# A helical minibinder against a Pontibacter response regulator

A lone aspartate, the only acidic residue of the site, sat in a loop beside a helix lined with tyrosines and aliphatic side chains. The target was a response regulator from Pontibacter, possibly just one domain of it, and the binder was a 63-residue miniprotein with three helices. All structures and outcomes here came from computational prediction, and real binding may differ.

Target sequence: MKKKILLIDDDSTYIYILKQLLKKHDEVGEIVTAESGSEALGILKSDFEMCQMPVVIISDIEMPVMNGILFLRELESLKLVDHRITKIVLNSNNSRYDDMDWSVESPDIVYFQKPLNFKKILLILSDQH

Starting binder sequence: PTPEEIVQAGINLIRYVEAGAPPEKARAYVRFLERALERLKADPRRLGQLMAAIDVVKRILAN

In silico complex, binder last:
């Protein structure tokens, strides 16, 4: 089964390029995009009800109104994500996040500095036992 | 060229190689864009965009 990916980022240029990069991976199926945390929450609430949750969520941190940290906290509060099924990746241009302890927010958070590349995406898509 | 024009050139190169560009011609454009990264050092957003675009092109050319 090909993997459904949700991309959350207000940078439409980066989203376009990242989609092209993701399409180079045979494991990738449907790619859904959102420009904000609130749009992403709407998508995820619908996906949860339809049993169509993504297996990977890749989110920017610095977004207007609802940033990636607030988005993550809202996901946890609403219990929309089963971390055994869905991997959450935070992706940012701002190096201040490089040294943060993301395990405080959730034990299964993965963080990468932008940009993602082919190799980092392979790591993200890995189903290691 | 502006940072935005440099990034657009990266996007155009993705389209070019997807359309079956001659590999050596595409690699010459990659080298040009890699040099252009220096012009984006103060613009992390565009730097990231161009680096990602170059990586896409390299993946297509590696196949």
């Amino acid at each position: 089964m090909k993997k459904k990916i949700l991309l959350i980022d207000d940078d439409s240029t980066y989203i376009y390029i990242l989609k092209q990069l993701l399409k180079k991976h045979d494991e990738v199926g449907e790619i859904v995009t959102a420009e904000s945390g609130s749009e992403a929450l709407g998508i995820l609430k619908s996906d949860f009800e339809m049993c169509q949750m993504p297996v990977v969520i890749i989110s920017d941190i610095e977004m207007p109104v609802m940033n990636g940290i607030l988005f993550l906290r809202e996901l946890e509060s609403l219990k929309l994500v089963d971390h055994r099924i869905t991997k959450i990746v935070l992706n940012s241009n701002n190096s201040r996040y490089d040294d943060m302890d993301w395990s405080v927010e959730s034990p299964d958070i993965v963080y990468f500095q932008k940009p993602l590349n082919f190799k980092k995406i392979l790591l993200i898509l890995s189903d290691q036992h | 060229p502006t940072p935005e024009e440099i990034v657009q050139a990266g996007i155009n190169l993705i389209r070019y190689v997807e359309a079956g560009a001659p590999p050596e011609k595409a690699r010459a454009y990659v080298r040009f864009l890699e040099r252009a990264l220096e012009r984006l050092k103060a613009d992390p957003r565009r730097l990231g965009q161009l680096m990602a675009a170059i990586d896409v092109v390299k993946r297509i050319l590696a196949n």

The binder's third helix supplied most of the starting interface, running from the target's Asp11 across Ile17 and Leu21 to Lys24 and Phe118. Each candidate was made from the best design so far, called the parent, and compared with it.

## The middle of helix 3 and its polar neighbours

With Ala52 changed to Phe, the binder was predicted to be far inferior. The alanine had only grazed the target's Tyr14, Ile17, Pro115 and Leu116, and the variant had no reliable binding pose. A rigid aromatic ring may have been too bulky for the space between them.

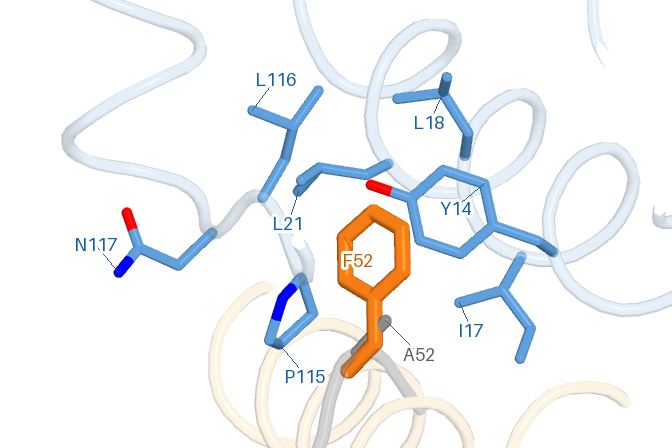
Ala52 to Phe near the target's Tyr14, Ile17 and Pro115, with the old side chain gray, the new one orange and target residues blue. The close-ups each come from a single predicted structure, whose polar contacts are dashed; the text follows the consensus of the predictions, so the two can differ.

Once the binder acquired Arg45 to Asn and Asp55 to Asn, the modelled complex was much less stable. Arg45 had formed a salt bridge with the target's Asp11, while Asp55 had rested against Asn117 and hydrogen-bonded to the Phe118 backbone. No dependable pose emerged, and the loss of either charge could have contributed.

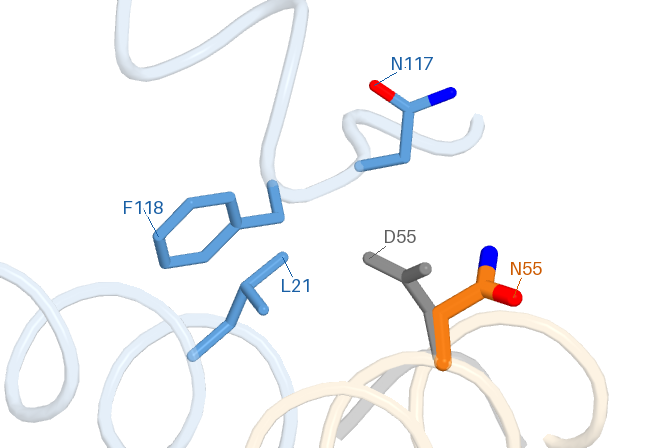
Asp55 to Asn, laid onto the parent's pose, beside the target's Leu21, Asn117 and Phe118.

With Asp55 to Ser and Val56 to Pro, the binder was expected to hold the target far less firmly. Val56 had lain against the target's Gln20 and Leu21, and this variant could not be placed with confidence. Serine may have been too short for the backbone hydrogen bond, and proline tends to break helices, but their effects were not separated.

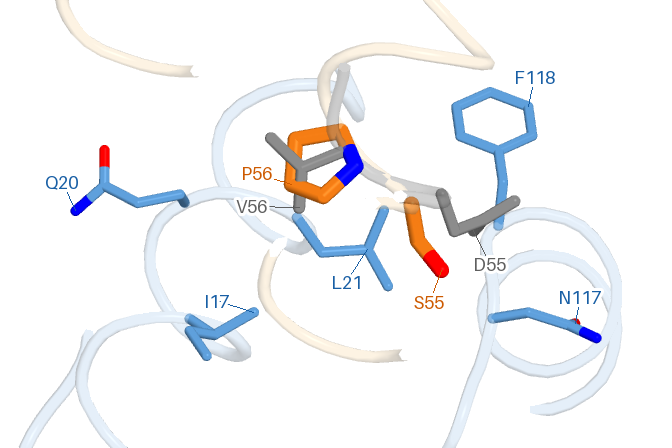
Asp55 to Ser and Val56 to Pro, laid onto the parent's pose, near the target's Gln20, Leu21 and Phe118.

Ala52 to Gln rendered the binder much less potent in the prediction, again without a trustworthy pose. A polar amide was probably ill suited to the largely nonpolar surroundings of the target's Tyr14, Ile17 and Pro115.

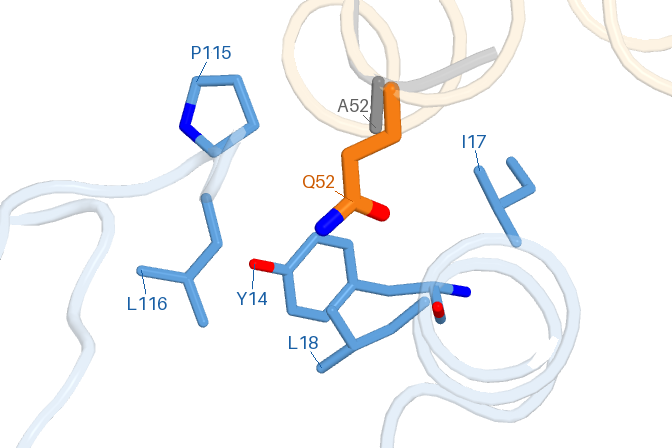
Ala52 to Gln, laid onto the parent's pose, among the target's Tyr14, Ile17, Pro115 and Leu116.

## Helix 1, the central patch and helix 2

With Glu18 to Ala installed in helix 1, the binder was computed to be far inferior. The glutamate had merely brushed the target's Gln20, so its contacts did not explain why the pose became uncertain. The starting design remained the parent.

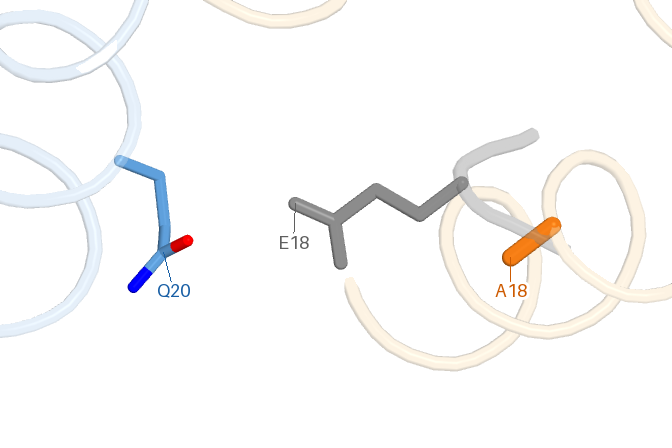
Glu18 to Ala, laid onto the parent's pose, near the target's Gln20.

When the binder acquired Ala52 to Leu, the predicted complex was much more stable. Where alanine had made glancing contacts, leucine nestled against the target's Tyr14, Ile17 and Leu18. It apparently filled a hydrophobic hollow, being larger than alanine, more adaptable than phenylalanine and free of glutamine's polarity. This candidate became the parent.

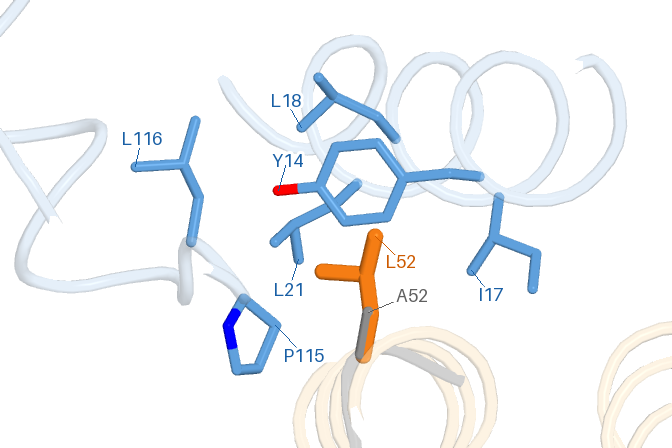
Ala52 to Leu among the target's Tyr14, Ile17, Leu18 and Leu21.

With Tyr29 to Gln in helix 2, the binder held the target more firmly in the model. Neither side chain made lasting contact with the target, so the interface offered no explanation, although an effect on the binder's own fold was possible. Gln29 was carried forward alongside Leu52.

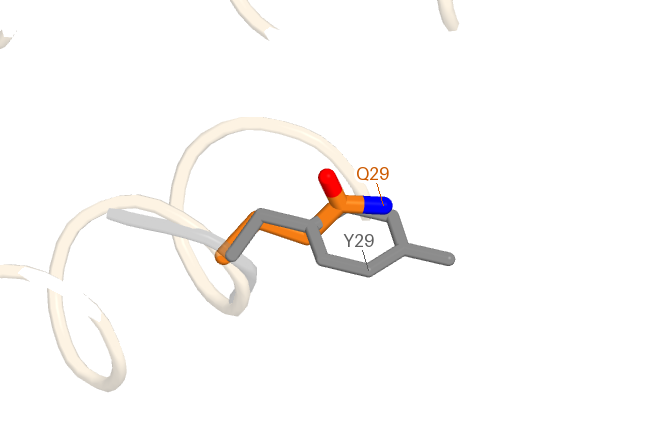
Tyr29 to Gln, with no target residue close enough to be drawn.

## The start of helix 3

Arg45 to Leu with Gln49 to Met rendered the binder far less potent, as computed. Both original residues had bonded to the target's Asp11, the arginine by a salt bridge and the glutamine by a hydrogen bond. Leu45 instead leaned on Asn93, Lys114 and Pro115, while Met49 kept Thr13 and Tyr14 and added Ile17.

The binder's Leu52 also traded Tyr14 and Leu18 for Pro115, Leu116 and Asn117, and its Met51 lost Pro115. This suggested that the helix had shifted once nothing tied it to Asp11.

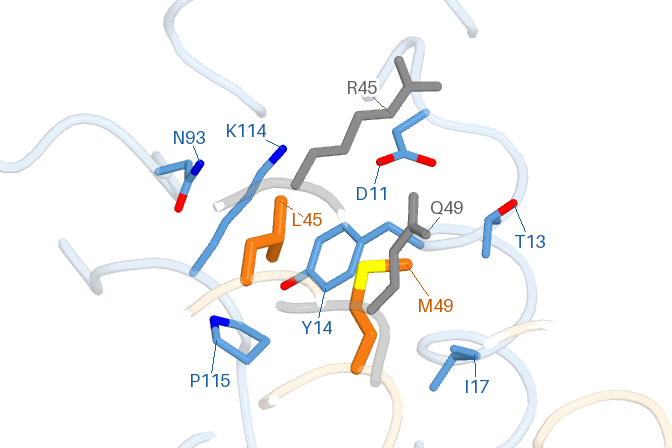
Arg45 to Leu and Gln49 to Met near the target's Asp11, Thr13, Tyr14 and Asn93.

With Pro44 to Glu installed, the binder was predicted to be inferior. Both residues only skimmed the target's Asn93, leaving the decline unexplained by contacts. Proline often suits the start of a helix and may have helped to shape this one.

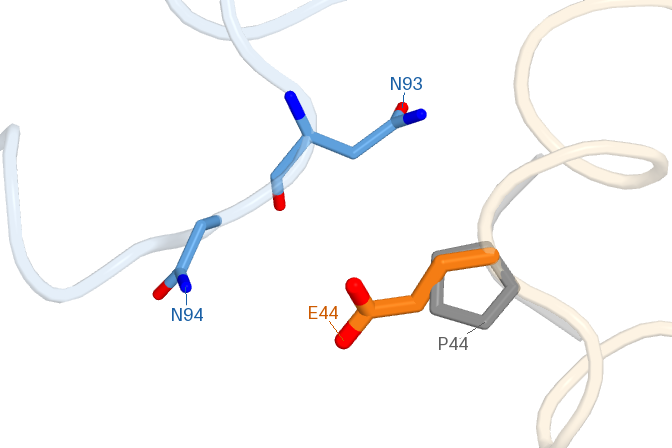
Pro44 to Glu beside the target's Asn93 and Asn94.

When the binder acquired Arg45 to Asn alone, the complex was expected to be much less stable. Asparagine found a hydrogen bond to the target's Asn93 but gave up the contact and salt bridge with Asp11. This single substitution indicated that a short, neutral side chain could not stand in for arginine's reach and charge.

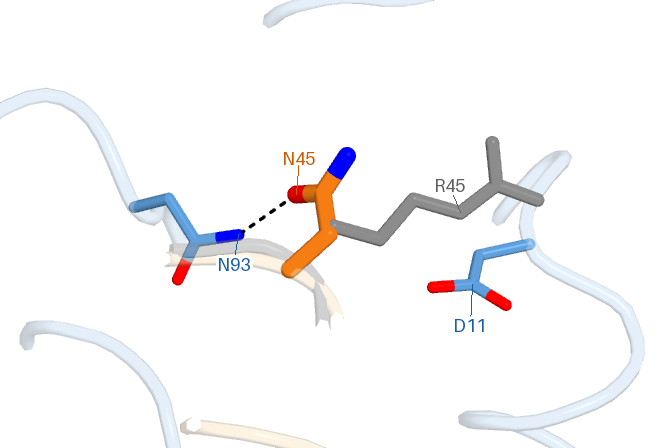
Arg45 to Asn near the target's Asp11 and Asn93.

With Ile14 to Phe and Arg45 to Ala, the modelled binder held the target far less firmly. In helix 1, Ile14 had scarcely reached the target's Ile17, whereas Phe14 lay against Tyr16 and Gln20, and the binder's Arg15 gained a hydrogen bond to Tyr16. Ala45, however, only grazed Asp11 and Asn93. The missing salt bridge was the likelier cause, though Phe14 was never tried alone.

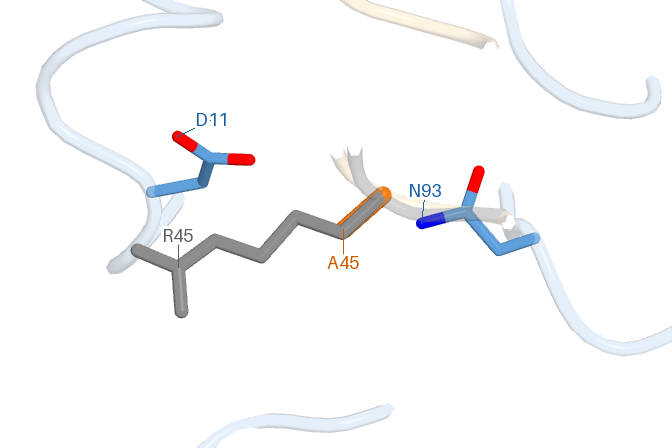
Arg45 to Ala near the target's Asp11 and Asn93.

## Along the Pro115 loop and Phe118

Arg59 to Met rendered the binder neither more nor less potent in the prediction. Methionine preserved the contacts with the target's Lys24 and Phe118, suggesting that this position near the end of helix 3 did not need a positive charge. The parent kept its arginine.

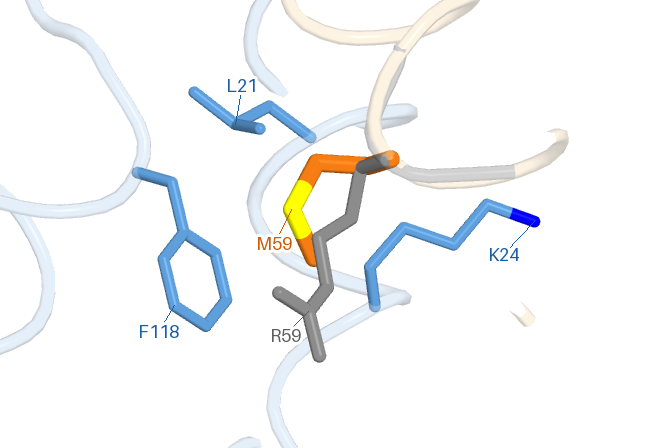
Arg59 to Met beside the target's Leu21, Lys24 and Phe118.

With Met51 to Leu installed, the binder was computed to be about equivalent. Both side chains rested on the target's Pro115, whose ring seemed to accept either nonpolar partner. Met51 stayed.

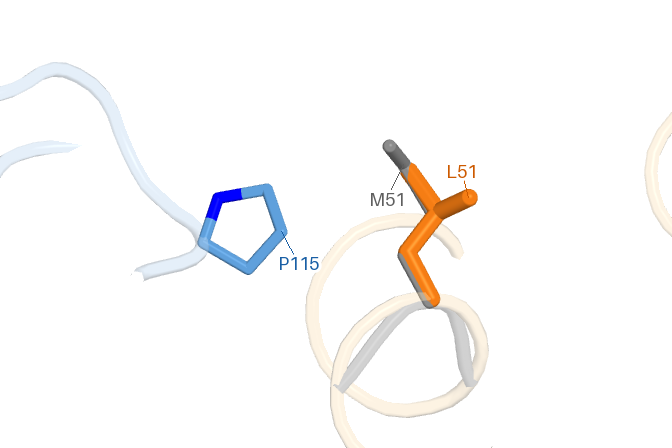
Met51 to Leu beside the target's Pro115.

After the binder acquired Arg46 to His and Arg59 to Gln, the predicted complex was more stable. Position 46 had no persistent target contact before or after, and Gln59 kept Phe118 while letting go of Lys24. Less positive charge near that lysine might have helped, but the equally neutral Met59 had brought no gain, and neither substitution could be credited alone. Both passed into the new parent.

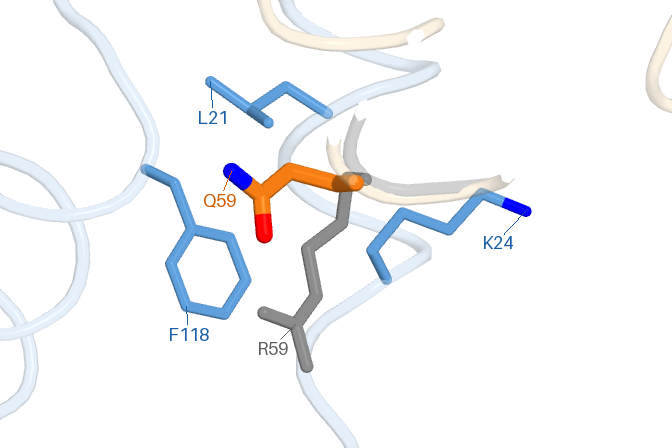
Arg59 to Gln beside the target's Leu21, Lys24 and Phe118.

## The polar contacts flanking the central patch

With Asp55 to Leu, the binder was expected to hold the target much less firmly. Leucine pressed against the target's Leu21, Asn117 and Phe118 but could not hydrogen-bond to the Phe118 backbone. Elsewhere, the binder's Glu18 gained a salt bridge to Lys24, and its Gln59 a hydrogen bond to His25. These additions apparently could not make up for covering a polar backbone group with hydrocarbon.

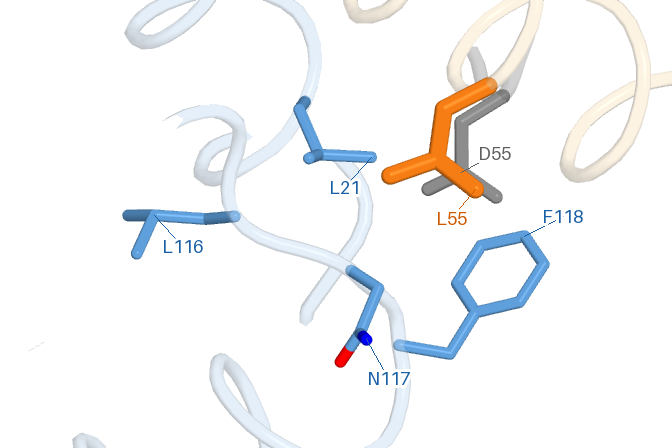
Asp55 to Leu among the target's Leu21, Leu116, Asn117 and Phe118.

Arg15 to Phe with Gln49 to Leu rendered the modelled binder far less potent. In this parent, Arg15 hydrogen-bonded to the target's Tyr16, which Phe15 could only lean against. Leu49 retained Thr13 and Tyr14 but lost the hydrogen bond to Asp11. The binder's Arg45 also sat less closely against Asp11 and its Pro44 drew away from Asn93, while Gln59 picked up Lys24. Either lost hydrogen bond could have mattered.

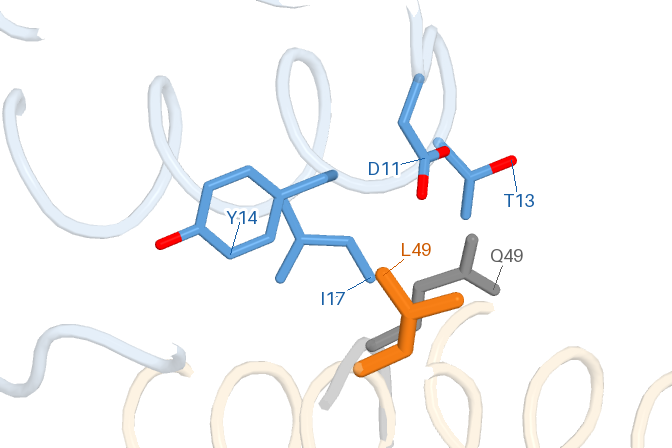
Gln49 to Leu near the target's Asp11, Thr13, Tyr14 and Ile17.

With Asp55 to Val installed, the binder was predicted to be inferior, though by less than with leucine. Valine contacted the target's Leu21 and Asn117, but the bond to the Phe118 backbone disappeared, and the binder's Leu52 lost touch with Leu21. Both nonpolar replacements thus pointed to that hydrogen bond as the aspartate's main contribution.

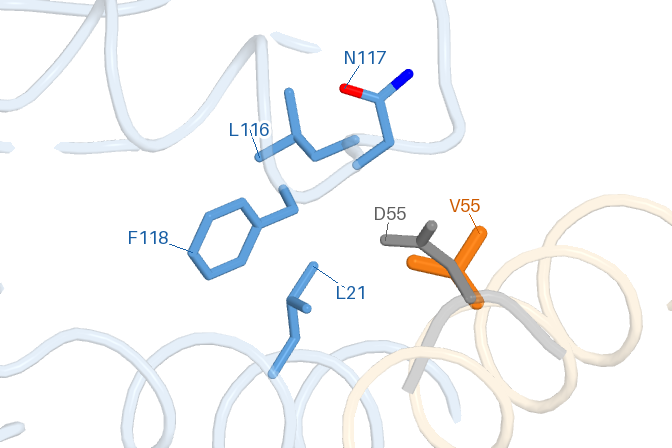
Asp55 to Val among the target's Leu21, Leu116, Asn117 and Phe118.

## The whole interface

The best design carried Tyr29 to Gln, Arg46 to His, Ala52 to Leu and Arg59 to Gln. It had a confidently modelled interface and was predicted to bind far better than the starting design.

Final binder sequence: PTPEEIVQAGINLIRYVEAGAPPEKARAQVRFLERALERLKADPRHLGQLMLAIDVVKQILAN

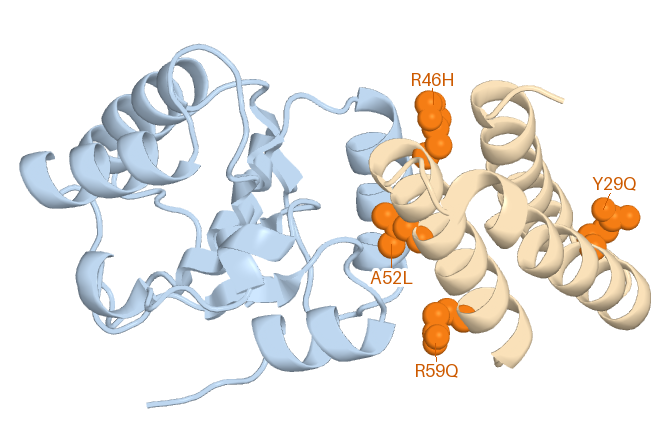
The final complex, with the target pale blue, the binder pale orange and the side chains that differ from the start as orange spheres.

The predictions favored a hydrophobic centre held between two polar anchors. At the centre, binder position 52 was best served by leucine, fitted against the target's Tyr14, Ile17, Leu18 and Leu21, with the binder's Ile11, Ala53 and Val56 covering the adjacent surface. One anchor was Arg45, joined by Gln49, at the target's Asp11. The other was Asp55 at the backbone of the target's Phe118. The margins were more tolerant: position 51 accepted methionine or leucine, and position 59 accommodated arginine, methionine or, alongside His46, glutamine.

The predictions argued against phenylalanine or glutamine at position 52, and against giving up either anchor for extra nonpolar contact. They also favored keeping Glu18 and Pro44 and placing glutamine at position 29, for reasons the contacts did not reveal.